The target is a HEAT repeat domain-containing protein from Bacteria candidate phyla.

Target sequence: MTPLPQLGRDEFVDVVVQVAERDPSIARILLEICGLDGAVRASALDLIGAHLRIHAPAGDVLDCVAALKHDEVARRIAERLGPA

Starting binder sequence: NLLAGESESEQPFIEGIIVAFGLLQGLLTLIRMLARGPASDEELDKAFQNVIKRFEARQGKKLARKLRRFYRKDKKQIHKEVRDIVKLYRARQ

Folding the sequences together gives this model.
Amino acid sequence: MTPLPQLGRDEFVDVVVQVAERDPSIARILLEICGLDGAVRASALDLIGAHLRIHAPAGDVLDCVAALKHDEVARRIAERLGPA
Amino acid sequence: NLLAGESESEQPFIEGIIVAFGLLQGLLTLIRMLARGPASDEELDKAFQNVIKRFEARQGKKLARKLRRFYRKDKKQIHKEVRDIVKLYRARQ
Repeated sequence: MTPLPQLGRDEFVDVVVQVAERDPSIARILLEICGLDGAVRASALDLIGAHLRIHAPAGDVLDCVAALKHDEVARRIAERLGPA
Repeated sequence: NLLAGESESEQPFIEGIIVAFGLLQGLLTLIRMLARGPASDEELDKAFQNVIKRFEARQGKKLARKLRRFYRKDKKQIHKEVRDIVKLYRARQ
């Protein structure tokens, strides 16, 4: 059973930013991912999604990983985390 | 505040996100390493293990165990796919 709880794009960005603000290493990873070329980012996230399905079958985690493939989501996350 | 109050159903979601980002950190490390030059599977493995150690220092043993288990089960496929990603990265550089 894989329920698809649909986080809105704004809710996803908020949750991810809050996690990153608590952990600078996660913030750095997110900035690096969100700054990648879109095709490279999508390929890396596809790899993550394929392997997460085996070990962590929660559909909302997979949806979060897939959301990072969208350039607009990645841009918003980088905007929220990047300014000092 | 993600853990403020009594949000009992959000903790596994948050933990899953943190583990996913740990994996992303490992992948980025391998991608950058291969972008600079060829590396053996043993060198890739050592680099990813170091990422896991740093992840453990910040996120604790529970989440690090999940990341380590995930990586060890799939590391041959991960190395293969990372090499393919580096080919794409170099083509667009």

All structures and binding effects here are model predictions, and experiments might show something different.

## Mutant 1: p.Asp74Trp

Binder Asp74, in helix 3, hydrogen-bonds to target His51 and His55 and rests against His51. What happens when a bulky tryptophan takes its place?

Prediction: The rank is about the same, so the starting binder remains the working design. Trp74 gives up the hydrogen bonds and lies against target His51 and Ile54, while binder Arg58 picks up target Ser25. The new packing may offset the lost polar contacts.

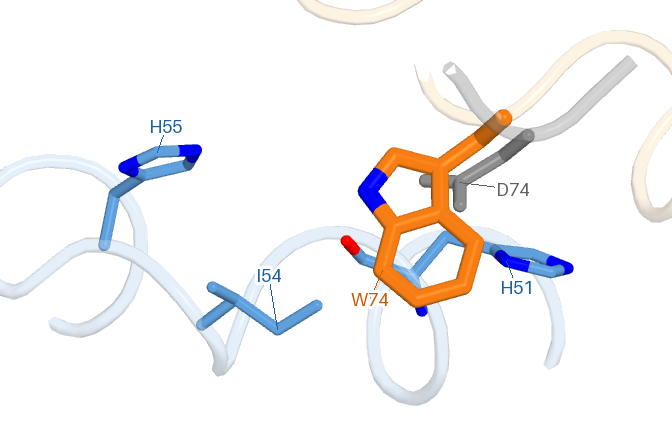
Edit p.Asp74Trp near target His51, Ile54 and His55, with the old side chain gray, the new one orange and target residues blue. Dashes in these pictures mark polar contacts in a single prediction; the discussion ignores those that don't recur across predictions.

## Mutant 2: p.Gln25Glu

In helix 1, binder Gln25 touches target Ile29. Does it matter if its amide becomes a carboxylate of similar size?

Prediction: Predicted affinity rises, and Glu25 enters the working design. It still touches Ile29, which binder Leu24 now also reaches, and binder Arg58 meets target Ser25. The negative charge plausibly suits nearby target Arg28, although no salt bridge appears at this stage.

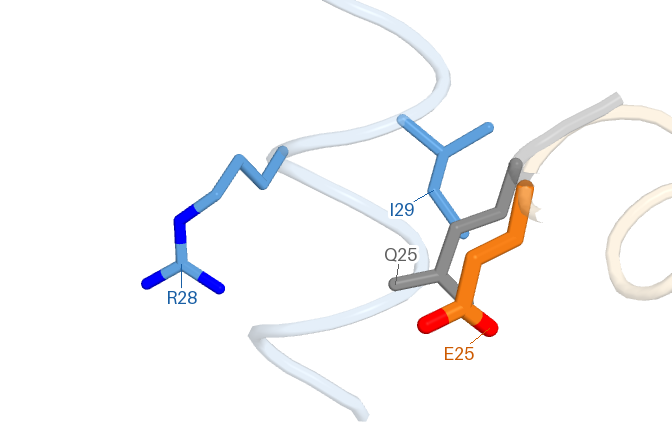
Edit p.Gln25Glu beside target Arg28 and Ile29.

## Mutant 3: p.Leu27Ile and p.Glu81Asn

Binder Leu27 in helix 1 lies against target Leu47 and Ile48, and binder Glu81 in helix 3 also meets Leu47. How do isoleucine at 27 and a shorter, neutral asparagine at 81 fare together?

Prediction: The pair ranks lower and is dropped. Both new residues keep the old partners, though binder Leu28 loses target Glu32 and binder Leu3 gains target Arg22. Altered branching or lost charge could be responsible; this mutant cannot separate them.

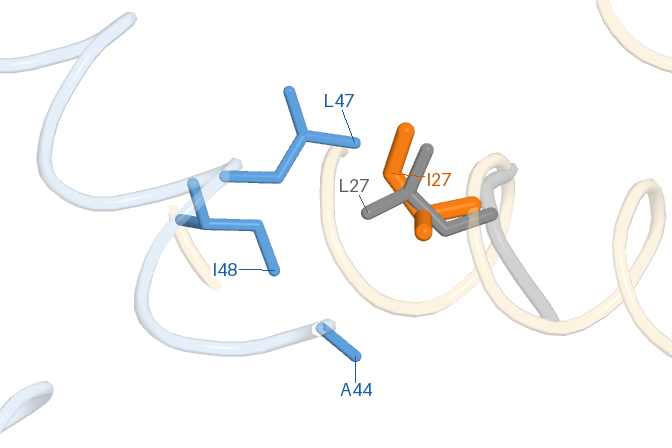
Edit p.Leu27Ile with target Ala44, Leu47 and Ile48.

## Mutant 4: p.Arg69Lys

Binder Arg69, in helix 3, has no stable contact with the target. What follows from exchanging it for lysine, another positive residue?

Prediction: Predicted affinity is essentially unchanged, and Arg69 stays. Lysine finds no lasting partner either, and binder Leu2 loses target Gln18. A conservative exchange outside the contact surface probably gives the target little to respond to.

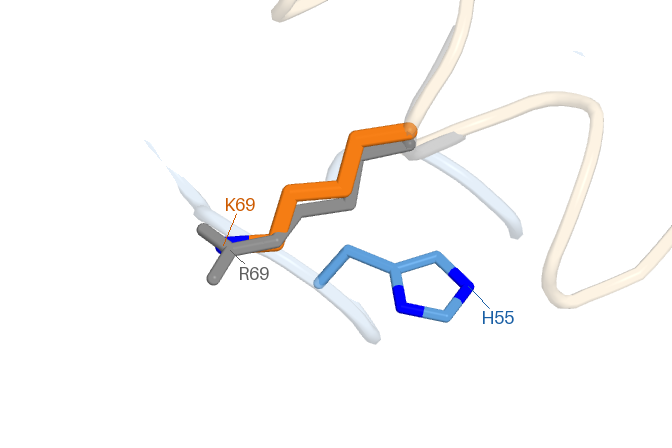
Edit p.Arg69Lys, with target His55 nearby.

## Mutant 5: p.Glu81Val

Binder Glu81 rests against target Leu47. How does a short, hydrophobic valine compare in this helix 3 position?

Prediction: Predicted affinity falls, so Glu81 is retained. The mutant cannot be placed reliably on the target, so contacts offer no explanation. Since the mutant carrying Asn81 also ranks lower, glutamate's length, charge or better fit to a helix may matter.

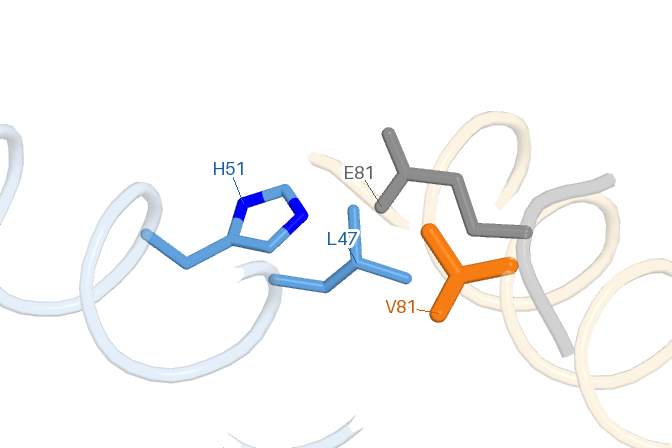
Edit p.Glu81Val near target Leu47 and His51.

## Mutant 6: p.Ile17Leu

Binder Ile17, in helix 1, sits against target Val61 and Cys64. Leucine has the same atoms but branches farther from the backbone. Does that make a difference?

Prediction: This mutant ranks higher and becomes the working design. Leu17 keeps the same partners, while binder Phe21 gains target Val19 and binder Leu2 loses target Gln18. Leucine generally suits helices better and may settle more easily into this hydrophobic patch.

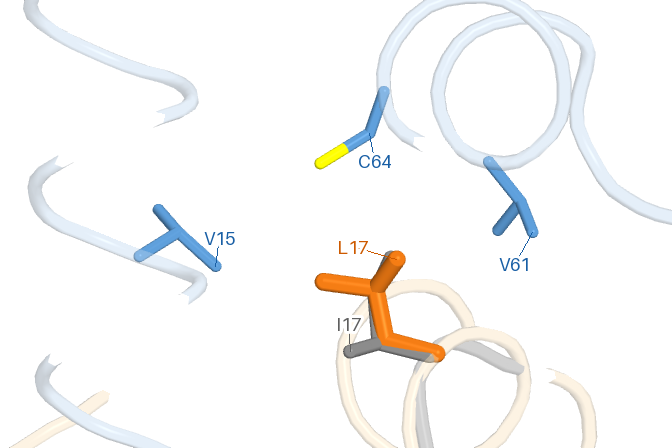
Edit p.Ile17Leu among target Val15, Val61 and Cys64.

## Mutant 7: p.Phe70Ile

Binder Phe70, in helix 3, contacts target His51, Leu52 and His55. What comes of trading its aromatic ring for a smaller isoleucine?

Prediction: Predicted affinity rises sharply, and Ile70 is carried forward. Of those partners it keeps only His55, while binder Gln77 now reaches target His51. The ring may have crowded the histidines, hindering the fit of helix 3. Touching more of the target need not mean fitting it better.

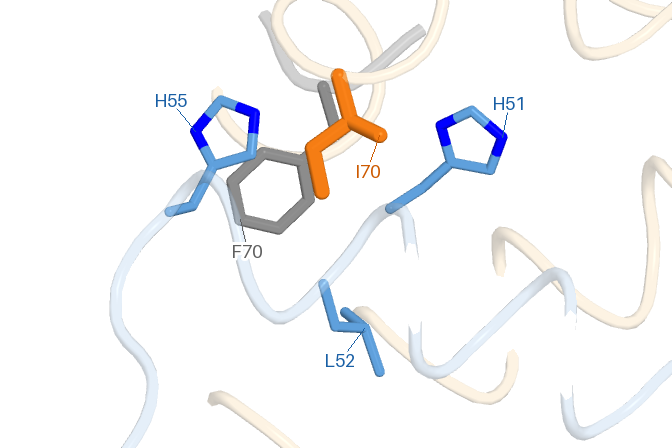
Edit p.Phe70Ile facing target His51, Leu52 and His55.

## Mutant 8: p.Gln59Lys

From helix 2, binder Gln59 hydrogen-bonds to target Asp23. What does a positive lysine do opposite this acid?

Prediction: The rank hardly moves, and Gln59 stays. Lys59 forms a salt bridge with Asp23, but binder Arg58 loses its own bridge to that residue. One charge pair seems simply to replace another.

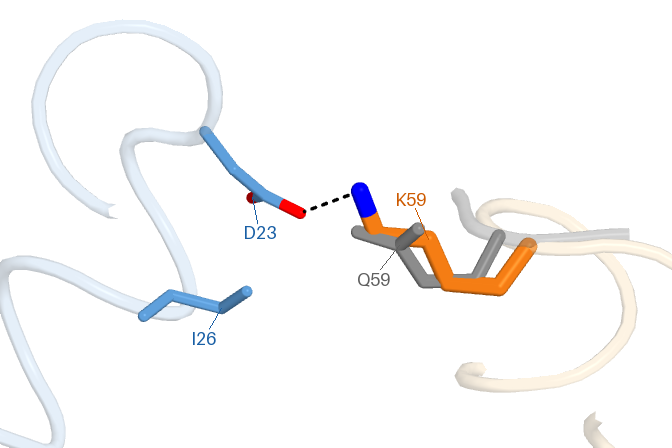
Edit p.Gln59Lys near target Asp23 and Ile26.

## Mutant 9: p.Glu25Tyr

Binder Glu25 leans on target Ile29. How does the design respond to a large, uncharged tyrosine here in helix 1?

Prediction: Predicted affinity is far lower, and the working design keeps Glu25. Tyr25 still touches Ile29, but binder Leu24 shifts from target Ile29 to target Leu45. Losing the negative charge near target Arg28 probably hurts, and the ring may also disturb neighboring packing.

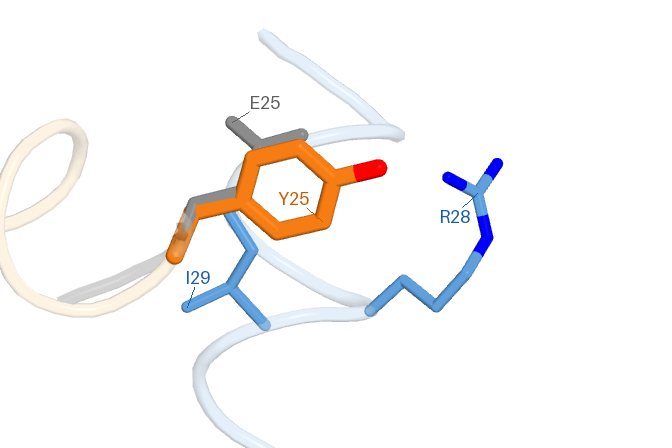
Edit p.Glu25Tyr beside target Arg28 and Ile29.

## Mutant 10: p.Ile31Arg and p.Tyr89Gln

Binder Ile31 in helix 1 has no consistent target partner, while binder Tyr89 in helix 3 touches target Val40. What if they become arginine and glutamine, respectively?

Prediction: The pair ranks higher, and both edits join the working design. Arg31 forms a salt bridge with target Glu32 and lies against target Leu36. Gln89 keeps the Val40 contact, and binder Arg58 meets target Asp23. The new charge pair is a tempting explanation, but neither edit is tested alone.

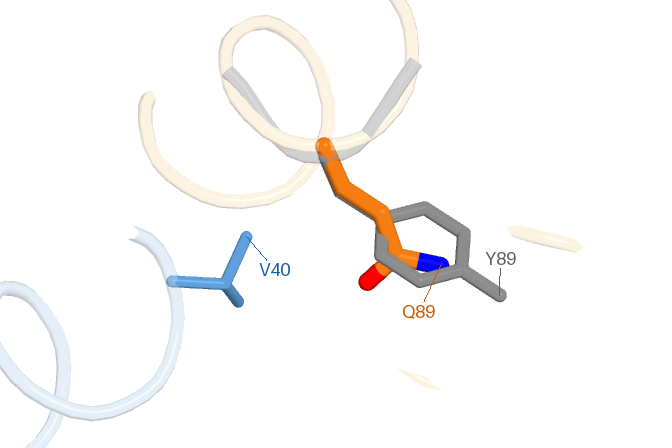
Edit p.Tyr89Gln next to target Val40.

## Mutant 11: p.Lys66Gln

Binder Lys66, in helix 3, makes no persistent contact with the target. Does replacing it with neutral glutamine register?

Prediction: Predicted affinity stays about level, so Lys66 remains. Gln66 is likewise unengaged, and target Leu47 exchanges contact with binder Leu27 for binder Ile85. The charge at 66 is probably too remote to matter much.

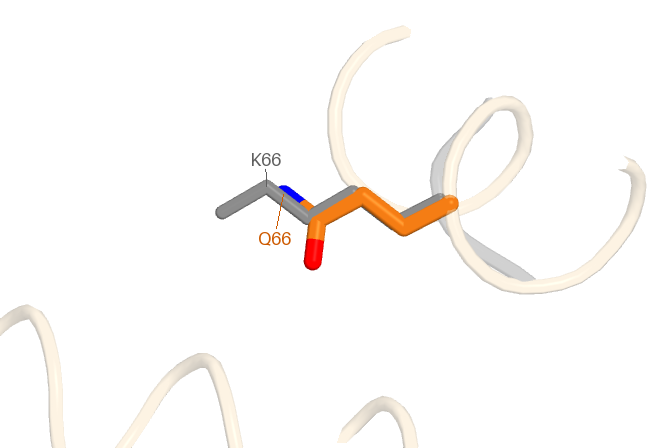
Edit p.Lys66Gln, with no target residue close enough to draw.

## Mutant 12: p.Gln59Lys

Binder Gln59 still hydrogen-bonds to target Asp23, but the working design now carries Arg31 and Gln89. How does lysine fare in this setting?

Prediction: Again the rank is about the same, and Gln59 is kept. Lys59 touches Asp23 and forms a salt bridge with it, while binder Arg58 loses that residue and binder Leu17 loses target Val61. Positions 58 and 59 may be competing for the same acid.

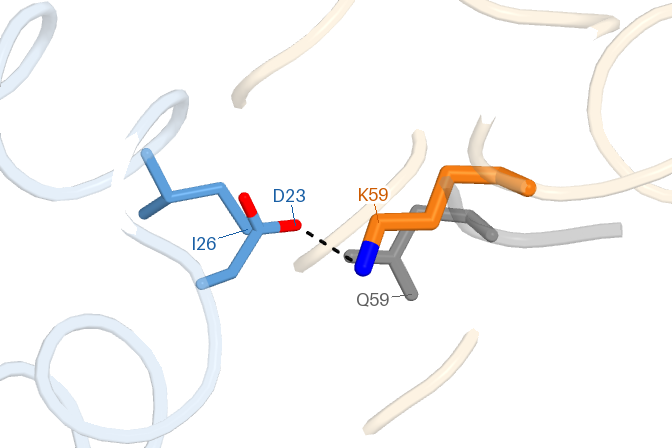
Edit p.Gln59Lys with target Asp23 and Ile26.

## Mutant 13: p.Asp74Asn

In the working design, binder Asp74 touches target His51 and hydrogen-bonds to it. What is the effect of asparagine, similar in shape but uncharged?

Prediction: Predicted affinity shows no clear change, and Asp74 stays. Asn74 remains against His51 without the hydrogen bond. Taken with the tryptophan mutant, this suggests that the bond contributes little overall.

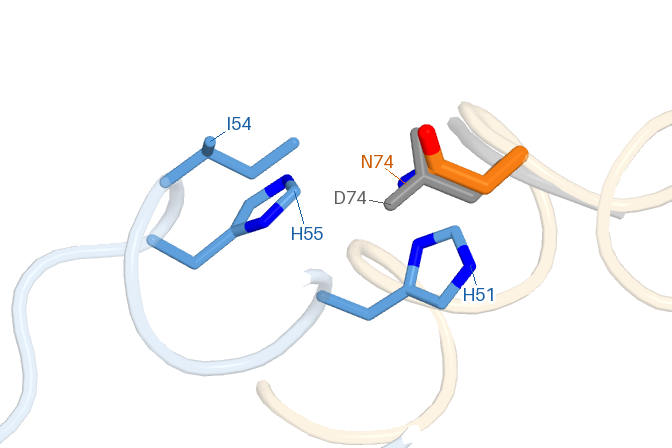
Edit p.Asp74Asn near target His51, Ile54 and His55.

## Mutant 14: p.Glu6Phe and p.Leu27Val

Binder Glu6, in the loop before helix 1, has no regular target contact, and binder Leu27 touches target Ala44, Leu47 and Ile48. What results from phenylalanine at 6 together with a smaller valine at 27?

Prediction: Predicted affinity is higher, and both edits are adopted. Phe6 lies against target Gln18 and Val19, while Val27 keeps only Leu47. Binder Phe13 gains target Phe12, and binder Lys73 and Asp74 engage target His55. Binder Leu17, Phe21 and Arg58 lose target Val61, Val19 and Asp23, respectively. The new ring may extend the hydrophobic interface, though the credit cannot be divided between the edits.

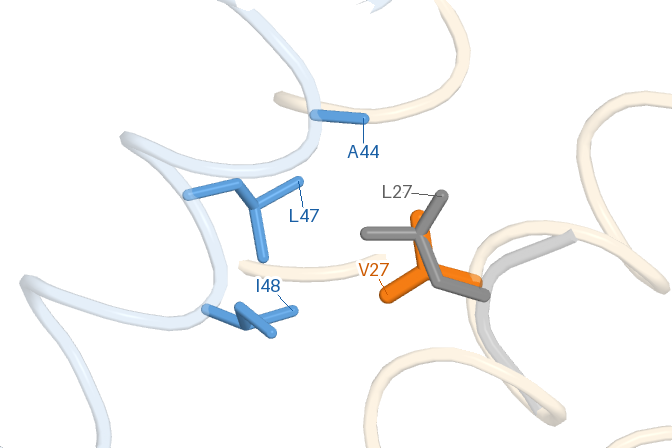
Edit p.Leu27Val facing target Ala44, Leu47 and Ile48.

## Mutant 15: p.Arg31Met

Binder Arg31 pairs its charge with target Glu32 and rests on target Leu36. How does methionine, long but neutral, compare?

Prediction: The two rank about equally, and Arg31 remains. Met31 only grazes target Leu36, Val40 and Ala44. Binder Ile85 gains target Leu47, while binder Phe13 and Arg32 stop packing against target Phe12 and Glu32, respectively. The salt bridge at 31 looks dispensable, which cautions against crediting it for mutant 10.

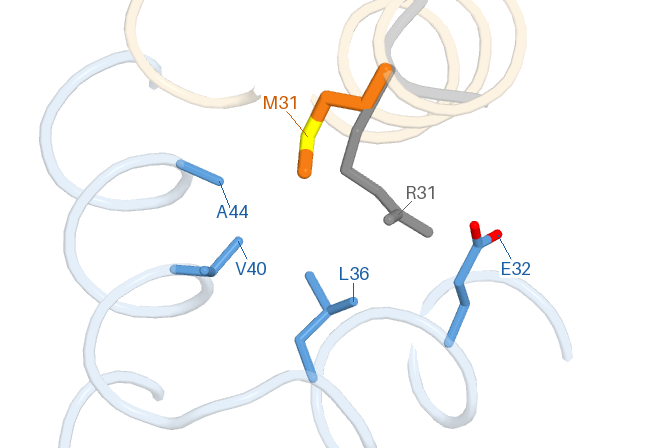
Edit p.Arg31Met among target Glu32, Leu36, Val40 and Ala44.

## Mutant 16: p.Glu25Val

Binder Glu25 now forms a salt bridge with target Arg28 as well as touching target Ile29. What does a small, nonpolar valine do here?

Prediction: Predicted affinity falls, and Glu25 stays. Val25 keeps Ile29 but cannot form the bridge. Among other shifts, binder Leu28 gains target Ile29, binder Arg58 bridges to target Asp23, and binder Phe6 loses target Val19. Glutamine, tyrosine and valine all touch Ile29 yet rank below glutamate, so charge is the likely distinction.

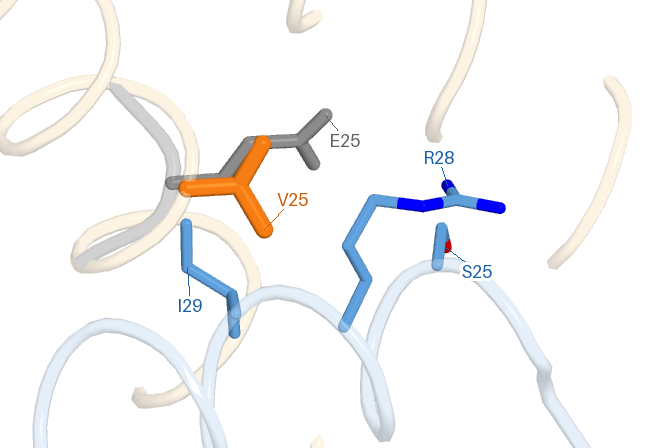
Edit p.Glu25Val beside target Ser25, Arg28 and Ile29.

## Mutant 17: p.Ala20Lys and p.Arg58Asn

Binder Ala20, in helix 1, lightly brushes target Ile48, Leu52, Val61 and Val65, while binder Arg58, in helix 2, touches target Ser25. What happens with a long lysine at 20 and asparagine at 58?

Prediction: This mutant ranks far lower, and neither edit is kept. Lys20 presses against target Leu52, Val61, Leu62 and Val65, and Asn58 hydrogen-bonds to target Asp23 and Ser25. Binder Phe13 loses target Phe12, Val15 and Asp60. Burying a bulky, charged group among hydrophobic residues is the likely cost, though Asn58 may contribute.

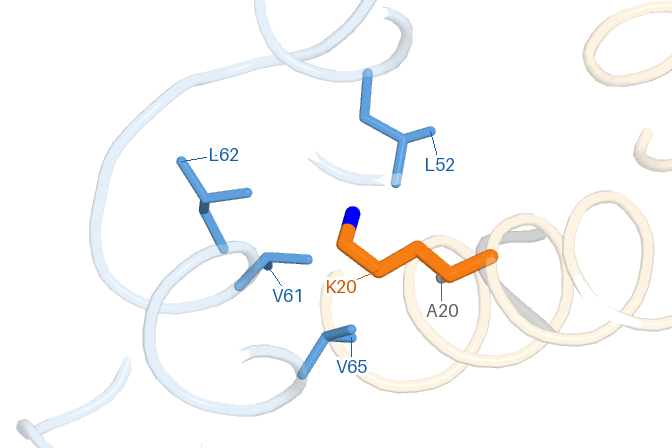
Edit p.Ala20Lys among target Leu52, Val61, Leu62 and Val65.

## Mutant 18: p.Phe13Val and p.Ile78His

Binder Phe13, in helix 1, contacts target Phe12, Val15, Asp60, Val61 and Cys64, and binder Ile78, in helix 3, meets target His51. Where do valine at 13 and histidine at 78 leave the design?

Prediction: Predicted affinity is lower, so both edits are set aside. Val13 reaches only target Leu4 and Asp60, while His78 keeps His51. Binder Ile70 gains target His51, and binder Asp74 no longer packs against target His55. Removing the ring probably leaves a hydrophobic patch underfilled, but the more polar His78 could share the blame.

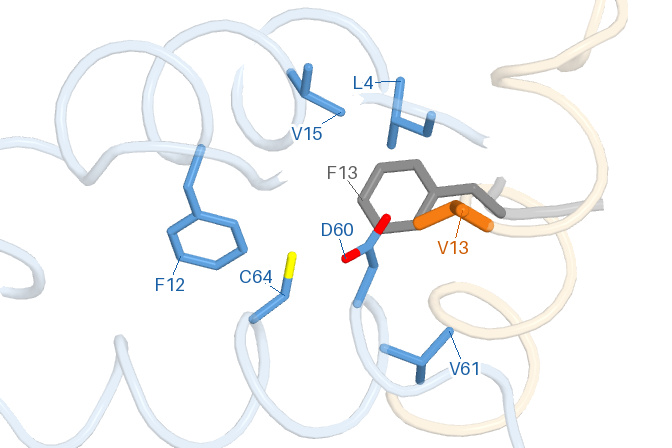
Edit p.Phe13Val with target Leu4, Phe12, Val15, Asp60, Val61 and Cys64.

## Mutant 19: p.Ala20Ile

Binder Ala20 makes only glancing contact with target Ile48, Leu52, Val61 and Val65. How does a larger hydrophobic side chain fare among them?

Prediction: It ranks lower, and Ala20 stays. Ile20 sits against target Leu52, Val61 and Val65, but binder Phe13, Phe21 and Arg31 lose target Phe12, Val16 and Leu36, respectively. As may be true of lysine, the added bulk seems to wedge helix 1 away from its other partners.

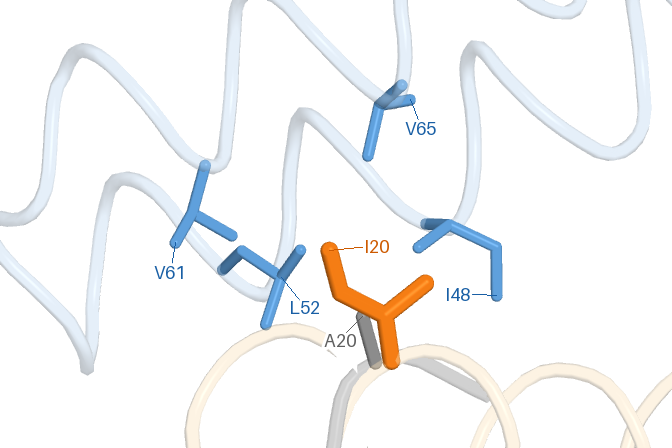
Edit p.Ala20Ile facing target Ile48, Leu52, Val61 and Val65.

## The final design and what the target favors

The best design overall is mutant 14, with a predicted affinity far higher than that of the start and a confidently modelled interface. It carries p.Glu6Phe, p.Ile17Leu, p.Gln25Glu, p.Leu27Val, p.Ile31Arg, p.Phe70Ile and p.Tyr89Gln.

Final binder sequence: NLLAGFSESEQPFIEGLIVAFGLLEGVLTLRRMLARGPASDEELDKAFQNVIKRFEARQGKKLARKLRRIYRKDKKQIHKEVRDIVKLQRARQ

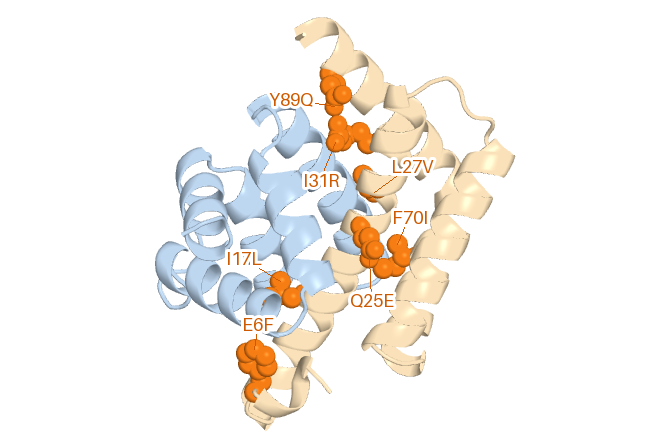
The final complex, with the target pale blue, the binder pale orange and side chains that differ from the start as orange spheres.

The predictions favor a hydrophobic face on binder helix 1. Phe13 and Leu17 cover the patch around target Cys64, while binder Phe21, Leu23, Leu24 and Leu28, never edited here, cover a surface that includes target Ile26, Ile33 and Ile48. Alongside that face, they favor glutamate at binder position 25, opposite target Arg28. Binder Phe6 with Val27, and Arg31 with Gln89, are supported only as pairs.

On helix 3, the predictions strongly favor isoleucine over phenylalanine at 70, beside target His55, and favor keeping glutamate at 81, against target Leu47 and His51. Binder positions 59, 66, 69 and 74 tolerate the replacements tried, as 31 tolerates methionine. The changes to avoid, on these predictions, are a neutral residue at 25, a shorter uncharged one at 81, added bulk at 20, and probably a buried charge at 20 or loss of the aromatic ring at 13.